The binder covers a mostly helical patch on a HIT domain-containing protein from the Microgenomates group, where nonpolar side chains lie among lysines, glutamines and an arginine. It is a 65-residue minibinder that meets this surface with four strands and nearby loops. All structures and binding outcomes here come from computational prediction, not measurement.

Target sequence: MVKDCIFCQEIEDIKHNKIDPFFVTELKTGYVSLGHNQYYRGYCLFISKIHASELHKLDSEFKKQFLIEMALVGEVIHTSFQPKKINIELLGNSHPHLHWHIIPRYKHDILPKIPVWNNSEFLKNKKRPSESQLNSLKKVLLYGFDTILKG

Starting binder: MPKVIKIRIVDLENEVVVIYLFDDGDVIMLDADDVEVITAKDEKEAEAIAKKLKEELEEEEEEEQ

A model of the two together, with the target as the first chain:
Amino acid sequence: MVKDCIFCQEIEDIKHNKIDPFFVTELKTGYVSLGHNQYYRGYCLFISKIHASELHKLDSEFKKQFLIEMALVGEVIHTSFQPKKINIELLGNSHPHLHWHIIPRYKHDILPKIPVWNNSEFLKNKKRPSESQLNSLKKVLLYGFDTILKG
Amino acid sequence: MPKVIKIRIVDLENEVVVIYLFDDGDVIMLDADDVEVITAKDEKEAEAIAKKLKEELEEEEEEEQ
């Protein structure tokens, strides 16, 4: 565990505290968590189990599986929430530990054609879900993951 | 883990609403503004709730046009 990495800390917290309200599920290469801002409903992070700053620094077999699982997370979100499109982004300028932002874009979005991070309403009007809303989102997602992994 | 009995997708002019019916009686509605859950006492009541929600959404859309 890297002590100054918020994602390494989140992974350790998940391992020790199974009641994390935003944690959804563990896959072979990463952890799926709901984003704390649900302005775009169903926004998830897919956080690498390996602390690495770039895809090319990953072991080849892990990297392949990580990319496949990122796509699977995208598919689950798409089928679960029926967005018009998903945005899948690998950034990491502030927090270099590899994590995907997987963000559904809806027919009802106010600024549908601009990048998520240029939408000032998303940035200003953070939509933290209630406990009931989180439990419902997780229930829908867990059903989606169960279906795709078994099928 | 609760299982989904049915998913109802309501494609409206300005949004898509998704309604999940779970075998534990939960009906989860995902619309543009909210995530709502209604817990029915059994599967039959949950199906009736989900069907009525879909019908109300479609009726409101027709009235707005």
């Amino acid at each position: 565990m890297v002590k100054d990495c918020i994602f390494c800390q989140e992974i350790e917290d998940i391992k020790h505290n199974k009641i994390d309200p935003f944690f959804v599920t563990e896959l072979k290469t990463g952890y799926v968590s709901l984003g704390h801002n649900q302005y775009y409903r169903g926004y998830c992070l897919f956080i690498s189990k390996i602390h690495a700053s770039e895809l090319h620094k990953l072991d080849s077999e892990f990297k392949k599986q990580f990319l496949i699982e990122m796509a699977l997370v995208g598919e689950v979100i798409h089928t679960s929430f029926q967005p018009k499109k998903i945005n899948i982004e690998l950034l990491g300028n502030s927090h270099p530990h590899l994590h995907w932002h997987i963000i559904p874009r809806y027919k009802h979005d106010i600024l549908p054609k601009i990048p998520v991070w240029n939408n000032s309403e998303f940035l200003k009007n953070k939509k933290r879900p209630s406990e009931s809303q989180l439990n419902s989102l997780k229930k829908v997602l867990l059903y989606g993951f169960d279906t795709i992994l078994k099928g | 883990m609760p299982k989904v009995i049915k998913i109802r997708i309501v494609d409206l002019e300005n949004e898509v609403v998704v309604i999940y019916l779970f075998d534990d009686g939960d009906v989860i509605m995902l619309d543009a503004d909210d995530v709502e859950v209604i817990t029915a006492k059994d599967e039959k009541e949950a199906e009736a709730i989900a069907k009525k929600l879909k019908e109300e959404l479609e009726e409101e859309e027709e009235e707005e046009q």

Each mutant is made from, and compared with, the reference: the best design so far, initially the starting binder. Edited residues belong to the binder, and the partners they touch belong to the target.

## Mutant 1

Q: Loop residues Glu13 and Asp34 graze Lys107 and hydrogen-bond to Gln133, respectively, while strand residue Leu30 rests on Arg41 and Phe81. What follows from glutamate 13 to lysine, leucine 30 to glutamate and aspartate 34 to leucine?

A: Predicted binding is far weaker, with no reliable pose. Burying a charge against Phe81 may be costly, though any of the edits could contribute.

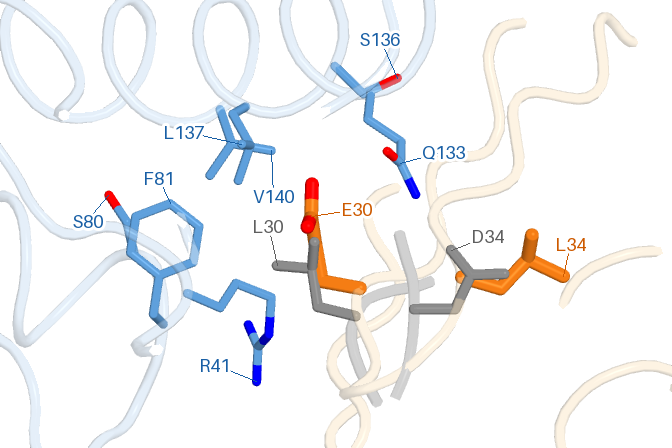
Leucine 30 to glutamate and aspartate 34 to leucine near Arg41, Phe81 and Gln133, with old side chains gray, new ones orange and target residues blue. Only one of the repeated predictions is pictured each time, with dashes for its possible hydrogen bonds; only those that persist from model to model count as bonds in the text.

## Mutant 2

Q: Val4, in a loop, contacts Tyr143; Phe22, on strand two, lies against Lys139 and Val140. What about valine 4 to isoleucine with phenylalanine 22 to aspartate?

A: The pair is predicted to impair binding severely, leaving the placement uncertain. Aspartate probably cannot replace the ring's nonpolar cover over Val140.

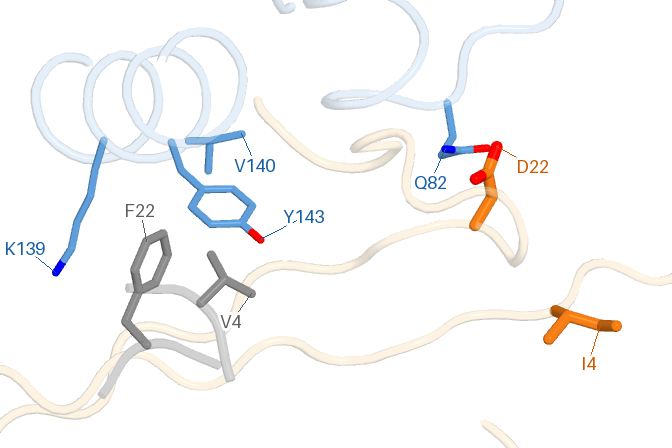
Both edits overlaid on the reference pose, beside Lys139, Val140 and Tyr143.

## Mutant 3

Q: Loop residues Glu13 and Glu15 and strand residue Val16 skim the edge around Lys107. How do glutamate 13 to isoleucine, glutamate 15 to glycine and valine 16 to isoleucine fare?

A: The modelled interaction gets weaker. Ile13 gains a backbone hydrogen bond to His108, and the binder's Leu30 and Val35 also gain contacts, so the contacts do not explain the decline.

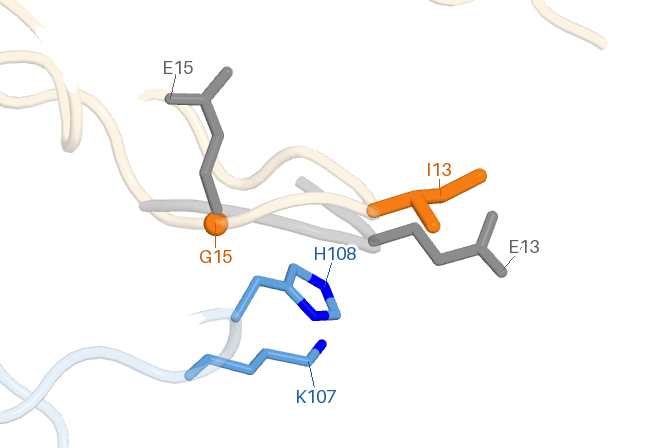
Glutamate 13 to isoleucine and glutamate 15 to glycine near Lys107 and His108.

## Mutant 4

Q: Leu12's loop backbone bonds to Lys107, and Val35, on strand four, touches Arg41, Gln133 and Leu137. What comes of leucine 12 to tryptophan with valine 35 to tyrosine?

A: This mutant is predicted to bind much more weakly. Both residues keep their partners; the bulky rings may simply fit poorly.

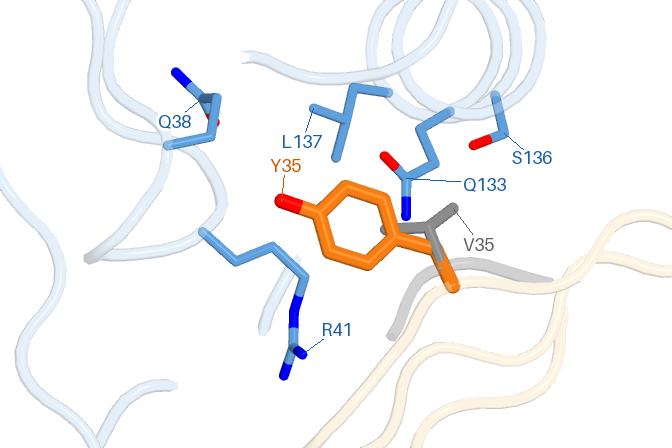
Valine 35 to tyrosine among Arg41, Gln133 and Leu137.

## Mutant 5

Q: Leu12 has its backbone bond to Lys107, while Val37, on strand four, brushes Ser132 and Ser136. What do leucine 12 to aspartate and valine 37 to leucine do?

A: Predicted binding is weaker. Both keep their contacts, and the binder's Leu30 reaches Val140, leaving no evident cause.

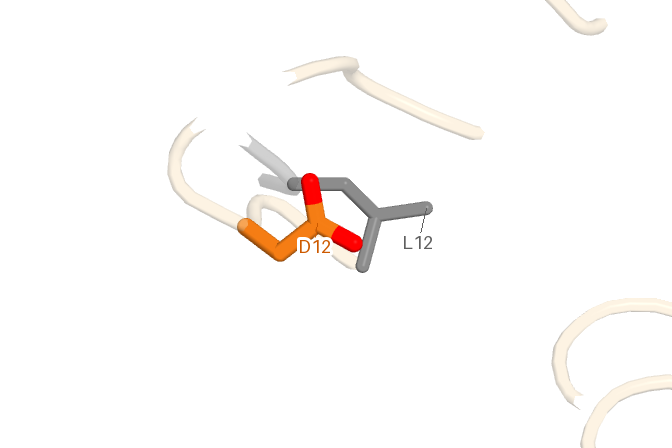
Leucine 12 to aspartate, with no target residue near enough to draw.

## Mutant 6

Q: Terminal Met1 lies across Leu142, Tyr143 and Asp146, and Leu12 bonds to Lys107. How does methionine 1 to asparagine with leucine 12 to glutamine compare?

A: The modelled interaction gets far weaker, and no dependable pose emerges. Short, polar asparagine may cover Leu142 poorly, but position 12 is also suspect, since all three mutants that change it lose ground.

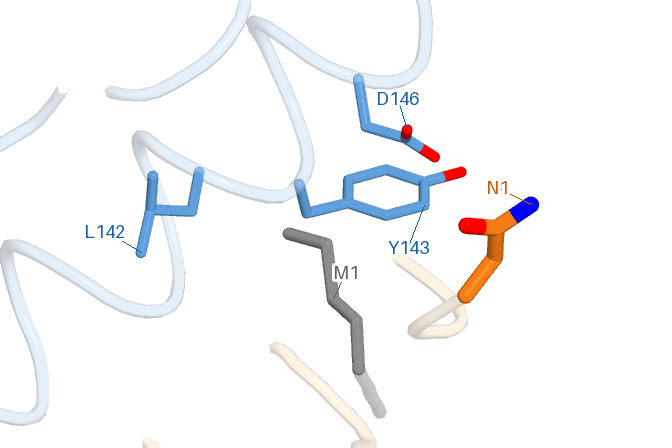
Methionine 1 to asparagine on the reference pose, beside Leu142, Tyr143 and Asp146.

## Mutant 7

Q: Glu13 and Val16 lightly touch Lys107, and loop residue Ala32 meets His108. What results from glutamate 13 to serine, valine 16 to isoleucine and alanine 32 to valine?

A: These edits are predicted to impair binding. Val32 still meets His108, and Ile16 adds only a faint touch on Arg41. Extra nonpolar bulk may be unsuited to this polar rim.

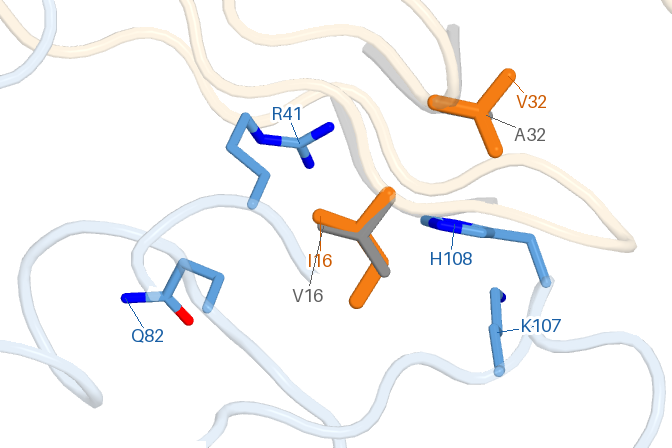
Alanine 32 to valine and valine 16 to isoleucine near Gln82, Lys107 and His108.

## Mutant 8

Q: Tyr20, on strand two, sits against Ser80 and Val140 and hydrogen-bonds to Ser80's backbone; Asp34 bonds to Gln133. What happens with tyrosine 20 to phenylalanine and aspartate 34 to leucine?

A: Predicted binding is much weaker. Both still touch their partners, but the hydrogen bonds vanish, and the binder's Asp33 and Val35 lose Lys127 and Arg41, respectively. Tyrosine's hydroxyl may anchor the sheet, though its effect is not isolated.

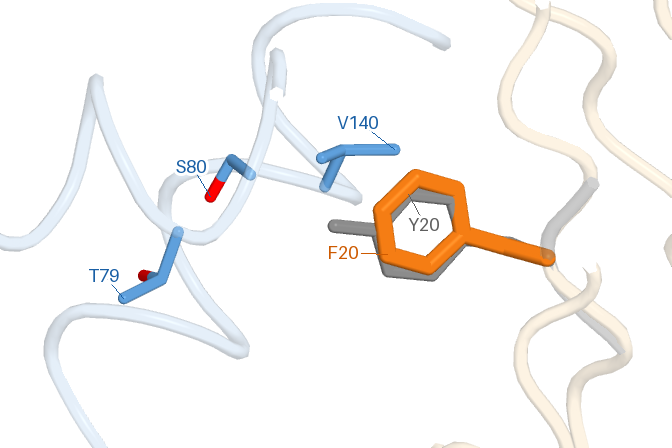
Tyrosine 20 to phenylalanine beside Thr79, Ser80 and Val140.

## Mutant 9

Q: Asn14, in a loop, grazes Lys107 and His108, while Tyr20 and Phe22 share Val140. What about asparagine 14 to tyrosine, tyrosine 20 to arginine and phenylalanine 22 to tyrosine?

A: The mutant is predicted to bind far more weakly and cannot be placed reliably. Arginine plausibly brings unwelcome charge to a nonpolar spot.

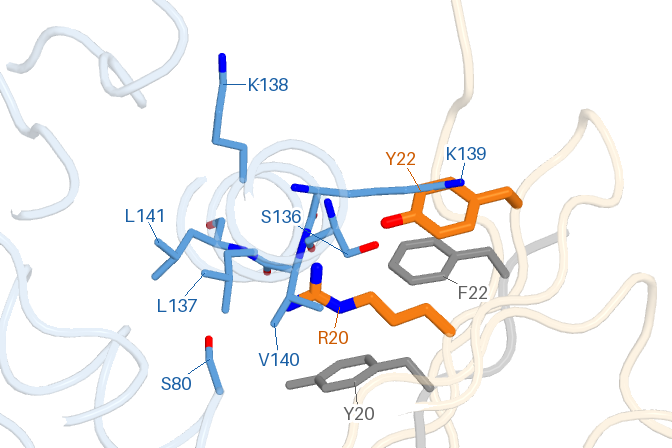
Tyrosine 20 to arginine and phenylalanine 22 to tyrosine on the reference pose, near Ser80, Lys139 and Val140.

## Mutant 10

Q: Glu15 and Val16 skim Lys107, and Asp34 bonds to Gln133. Where do glutamate 15 to tyrosine, valine 16 to glutamine and aspartate 34 to glutamate lead?

A: The modelled interaction gets much weaker. Tyr15 settles against His108, but Glu34 holds no lasting contact. Keeping the charge at 34 may matter less than fitting the loop.

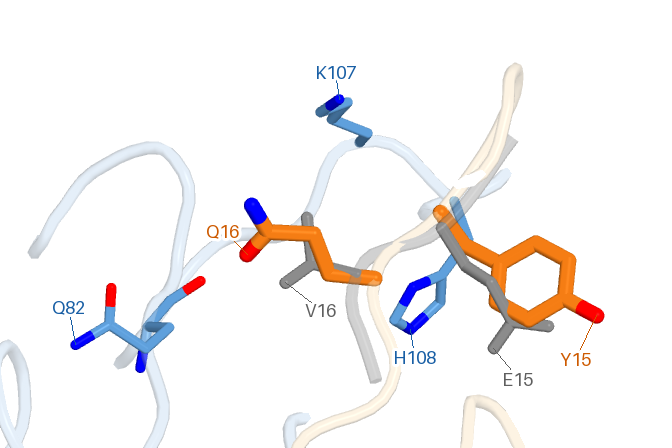
Glutamate 15 to tyrosine and valine 16 to glutamine near Gln82, Lys107 and His108.

## Mutant 11

Q: Tyr20 bonds to Ser80, and Ile28, on strand three, nestles among Ser136, Lys139 and Val140. What follows from tyrosine 20 to glutamine with isoleucine 28 to tyrosine?

A: Binding is predicted to be greatly impaired, with no trustworthy pose. One edit removes a central ring, and the other may crowd the target's helix.

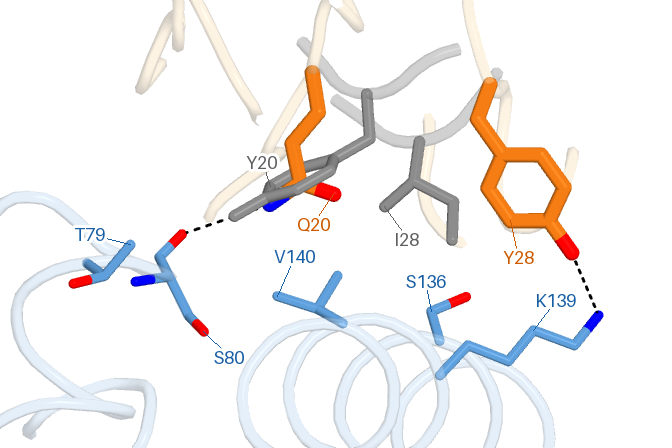
Both edits beside Ser80, Ser136, Lys139 and Val140.

## Mutant 12

Q: Glu13 and Val16 brush Lys107, and Ala32 meets His108. How do glutamate 13 to serine, valine 16 to threonine and alanine 32 to lysine fare?

A: Predicted binding is stronger, and all three edits enter the reference. The contacts are unchanged. Mutant 7 also has Ser13, so the difference between the two lies at 16, 32 or both, where polar side chains may better suit the rim.

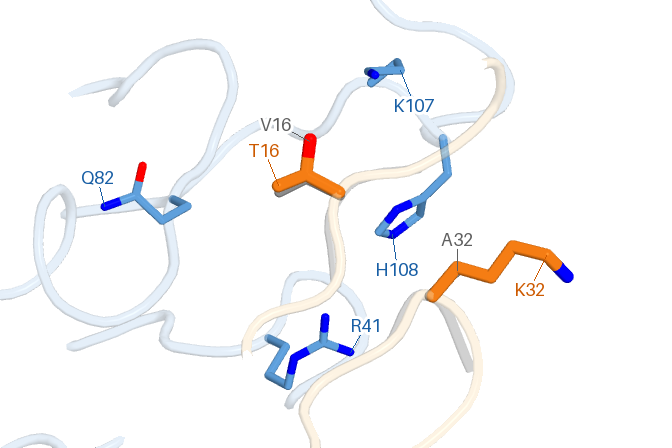
Alanine 32 to lysine and valine 16 to threonine near Gln82, Lys107 and His108.

## Mutant 13

Q: Asp26, on strand three, forms a salt bridge with Lys139; Lys32 touches His108, and Asp34 bonds to Gln133. What about aspartate 26 to glutamate, lysine 32 to tyrosine and aspartate 34 to glutamate?

A: This combination is predicted to bind much more weakly. The bridge and histidine contact survive, but Glu34 again finds no stable partner, and the binder's Met1 and Val35 lose Tyr143 and Arg41, respectively. The loop may be distorted.

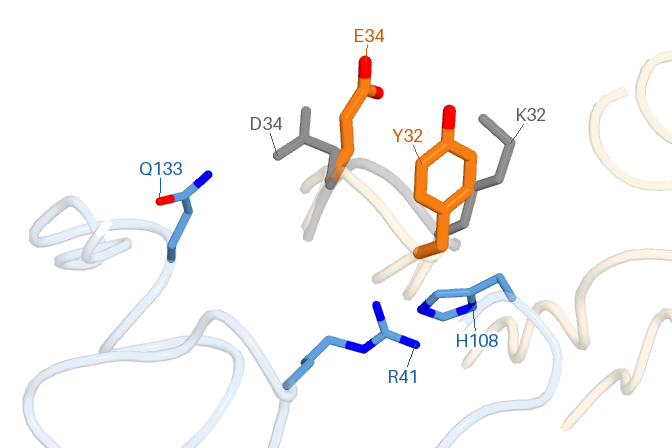
Lysine 32 to tyrosine and aspartate 34 to glutamate near Arg41, His108 and Gln133.

## Mutant 14

Q: Asp11, on strand one, pairs with Lys107, and loop residue Asp24 with Lys139. What comes of aspartate 11 to glutamine and aspartate 24 to glycine?

A: The modelled interaction gets far weaker, and the pose becomes uncertain. Neither replacement can form a salt bridge, so lost charge pairing is the likely cause.

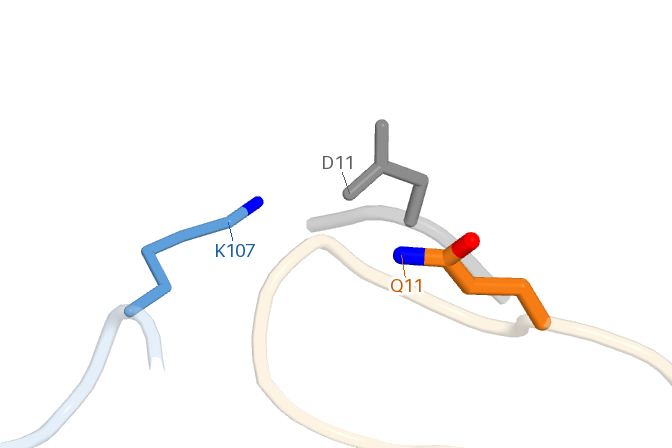
Aspartate 11 to glutamine on the reference pose, beside Lys107.

## Mutant 15

Q: Glu15 skims Lys107 and His108, while Tyr20 engages Ser80 and Val140. How does glutamate 15 to glycine with tyrosine 20 to glutamine compare?

A: Predicted binding is far weaker. Gln20 keeps Val140 but loses Ser80; the binder's Leu12 loses its bond to Lys107, although Leu30 gains Val140. Glutamine may be too short to do tyrosine's job.

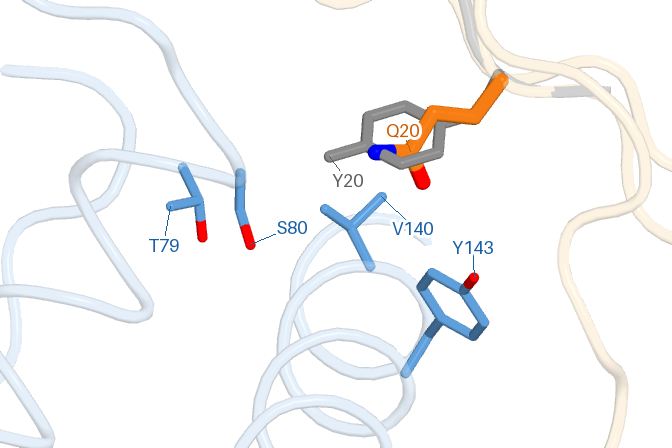
Tyrosine 20 to glutamine near Ser80, Val140 and Tyr143.

## Mutant 16

Q: In the loops, Asn14 grazes Lys107 and His108, Asp31's backbone bonds to Arg41, and Asp33 now only brushes Lys127. What do asparagine 14 to glutamine, aspartate 31 to lysine and aspartate 33 to serine do?

A: They are predicted to impair binding sharply. Lys31 keeps its backbone bond and Ser33 gains one to Lys127, but the binder's Leu12 loses its bond and Tyr20 packs less against Ser80. A more positive loop may sit badly beside Arg41 and Lys127.

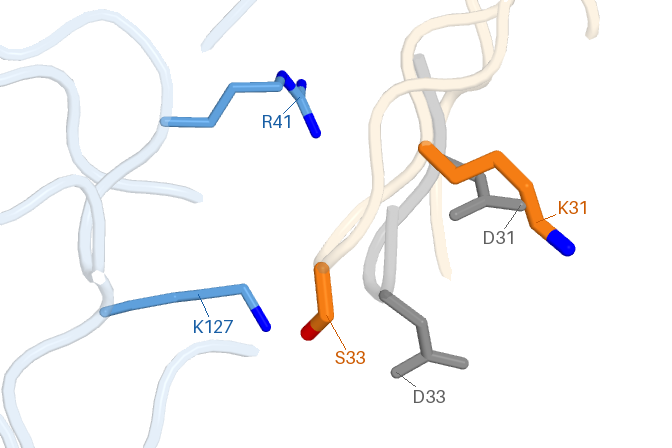
Aspartate 31 to lysine and aspartate 33 to serine near Arg41 and Lys127.

## Mutant 17

Q: Val4 contacts Tyr143, and Asp34 bonds to Gln133. What happens with valine 4 to alanine and aspartate 34 to glycine?

A: The mutant is predicted to bind more tightly and becomes the reference. Ala4 keeps Tyr143, which the binder's Phe22 now also reaches. Gly34 gives up the hydrogen bond, and the binder's Val35 leaves Arg41. Alanine may make room, or glycine may ease a turn that tolerates aspartate better than leucine or glutamate.

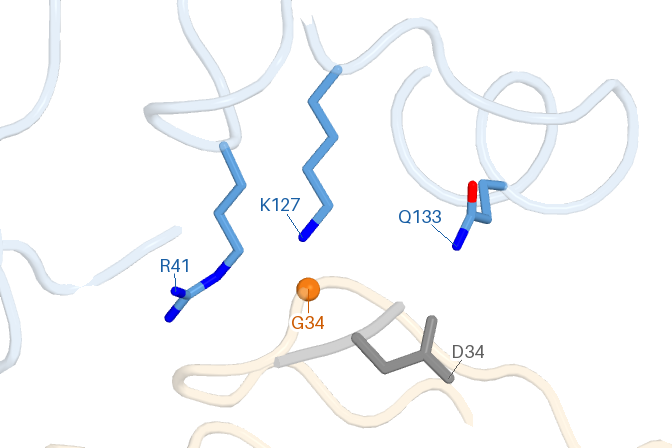
Aspartate 34 to glycine near Arg41, Lys127 and Gln133.

## Mutant 18

Q: Tyr20 engages Ser80 and Val140, and Leu30 rests on Arg41 and Phe81. What results from tyrosine 20 to glutamate with leucine 30 to asparagine?

A: The modelled interaction gets much weaker, with no credible placement. Both edits probably strip nonpolar surface from the interface's centre.

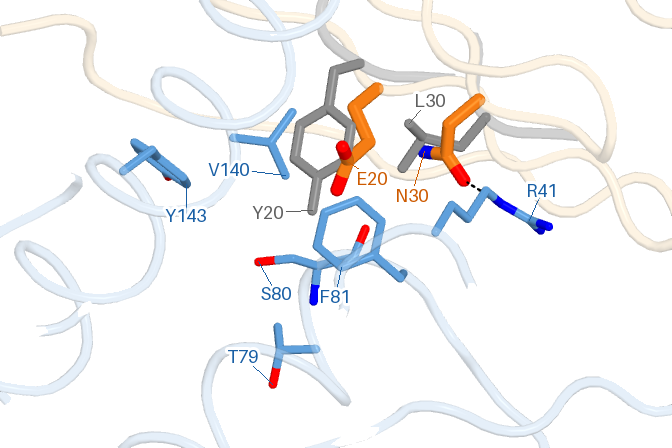
Both edits among Arg41, Ser80, Phe81 and Val140.

## What the target wants

The best design is mutant 17, which carries Ala4, Ser13, Thr16, Lys32 and Gly34. It is predicted to bind more tightly than the starting binder, with a confidently modelled interface.

Final binder: MPKAIKIRIVDLSNETVVIYLFDDGDVIMLDKDGVEVITAKDEKEAEAIAKKLKEELEEEEEEEQ

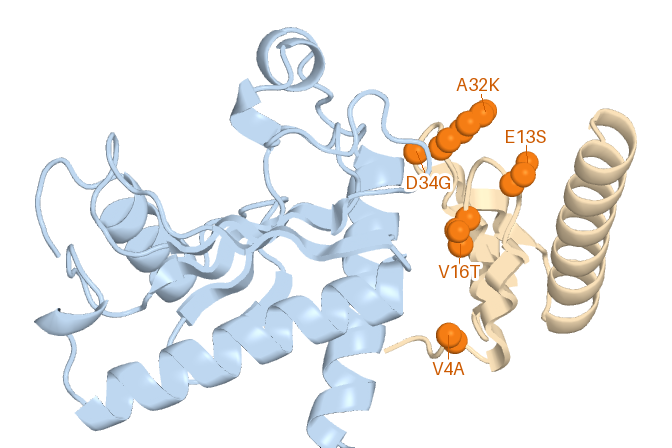
The final complex, with the target pale blue, the binder pale orange and changed side chains as orange spheres.

Since edits always come in groups, single-position lessons remain inferences. The predictions favor a nonpolar centre on the binder: Tyr20, Phe22 and Ile28 around the target's Val140, Leu30 on Phe81, and Met1 on Leu142. Tyr20 supplies both a ring and a hydroxyl for the target's Ser80 backbone, and every mutant replacing it fares much worse.

Around that centre, they favor acidic binder residues at 11, 24 and 26, facing the target's Lys107 and Lys139, and keeping Leu12 and Asp31. Small side chains at 4 and 34 and polar ones at 13, 16 and 32 accompany the predicted gains. They disfavor charge in the centre, bulky rings at 12, 28, 32 or 35, leucine or glutamate at 34, and stripping the acids that pair with the target's lysines.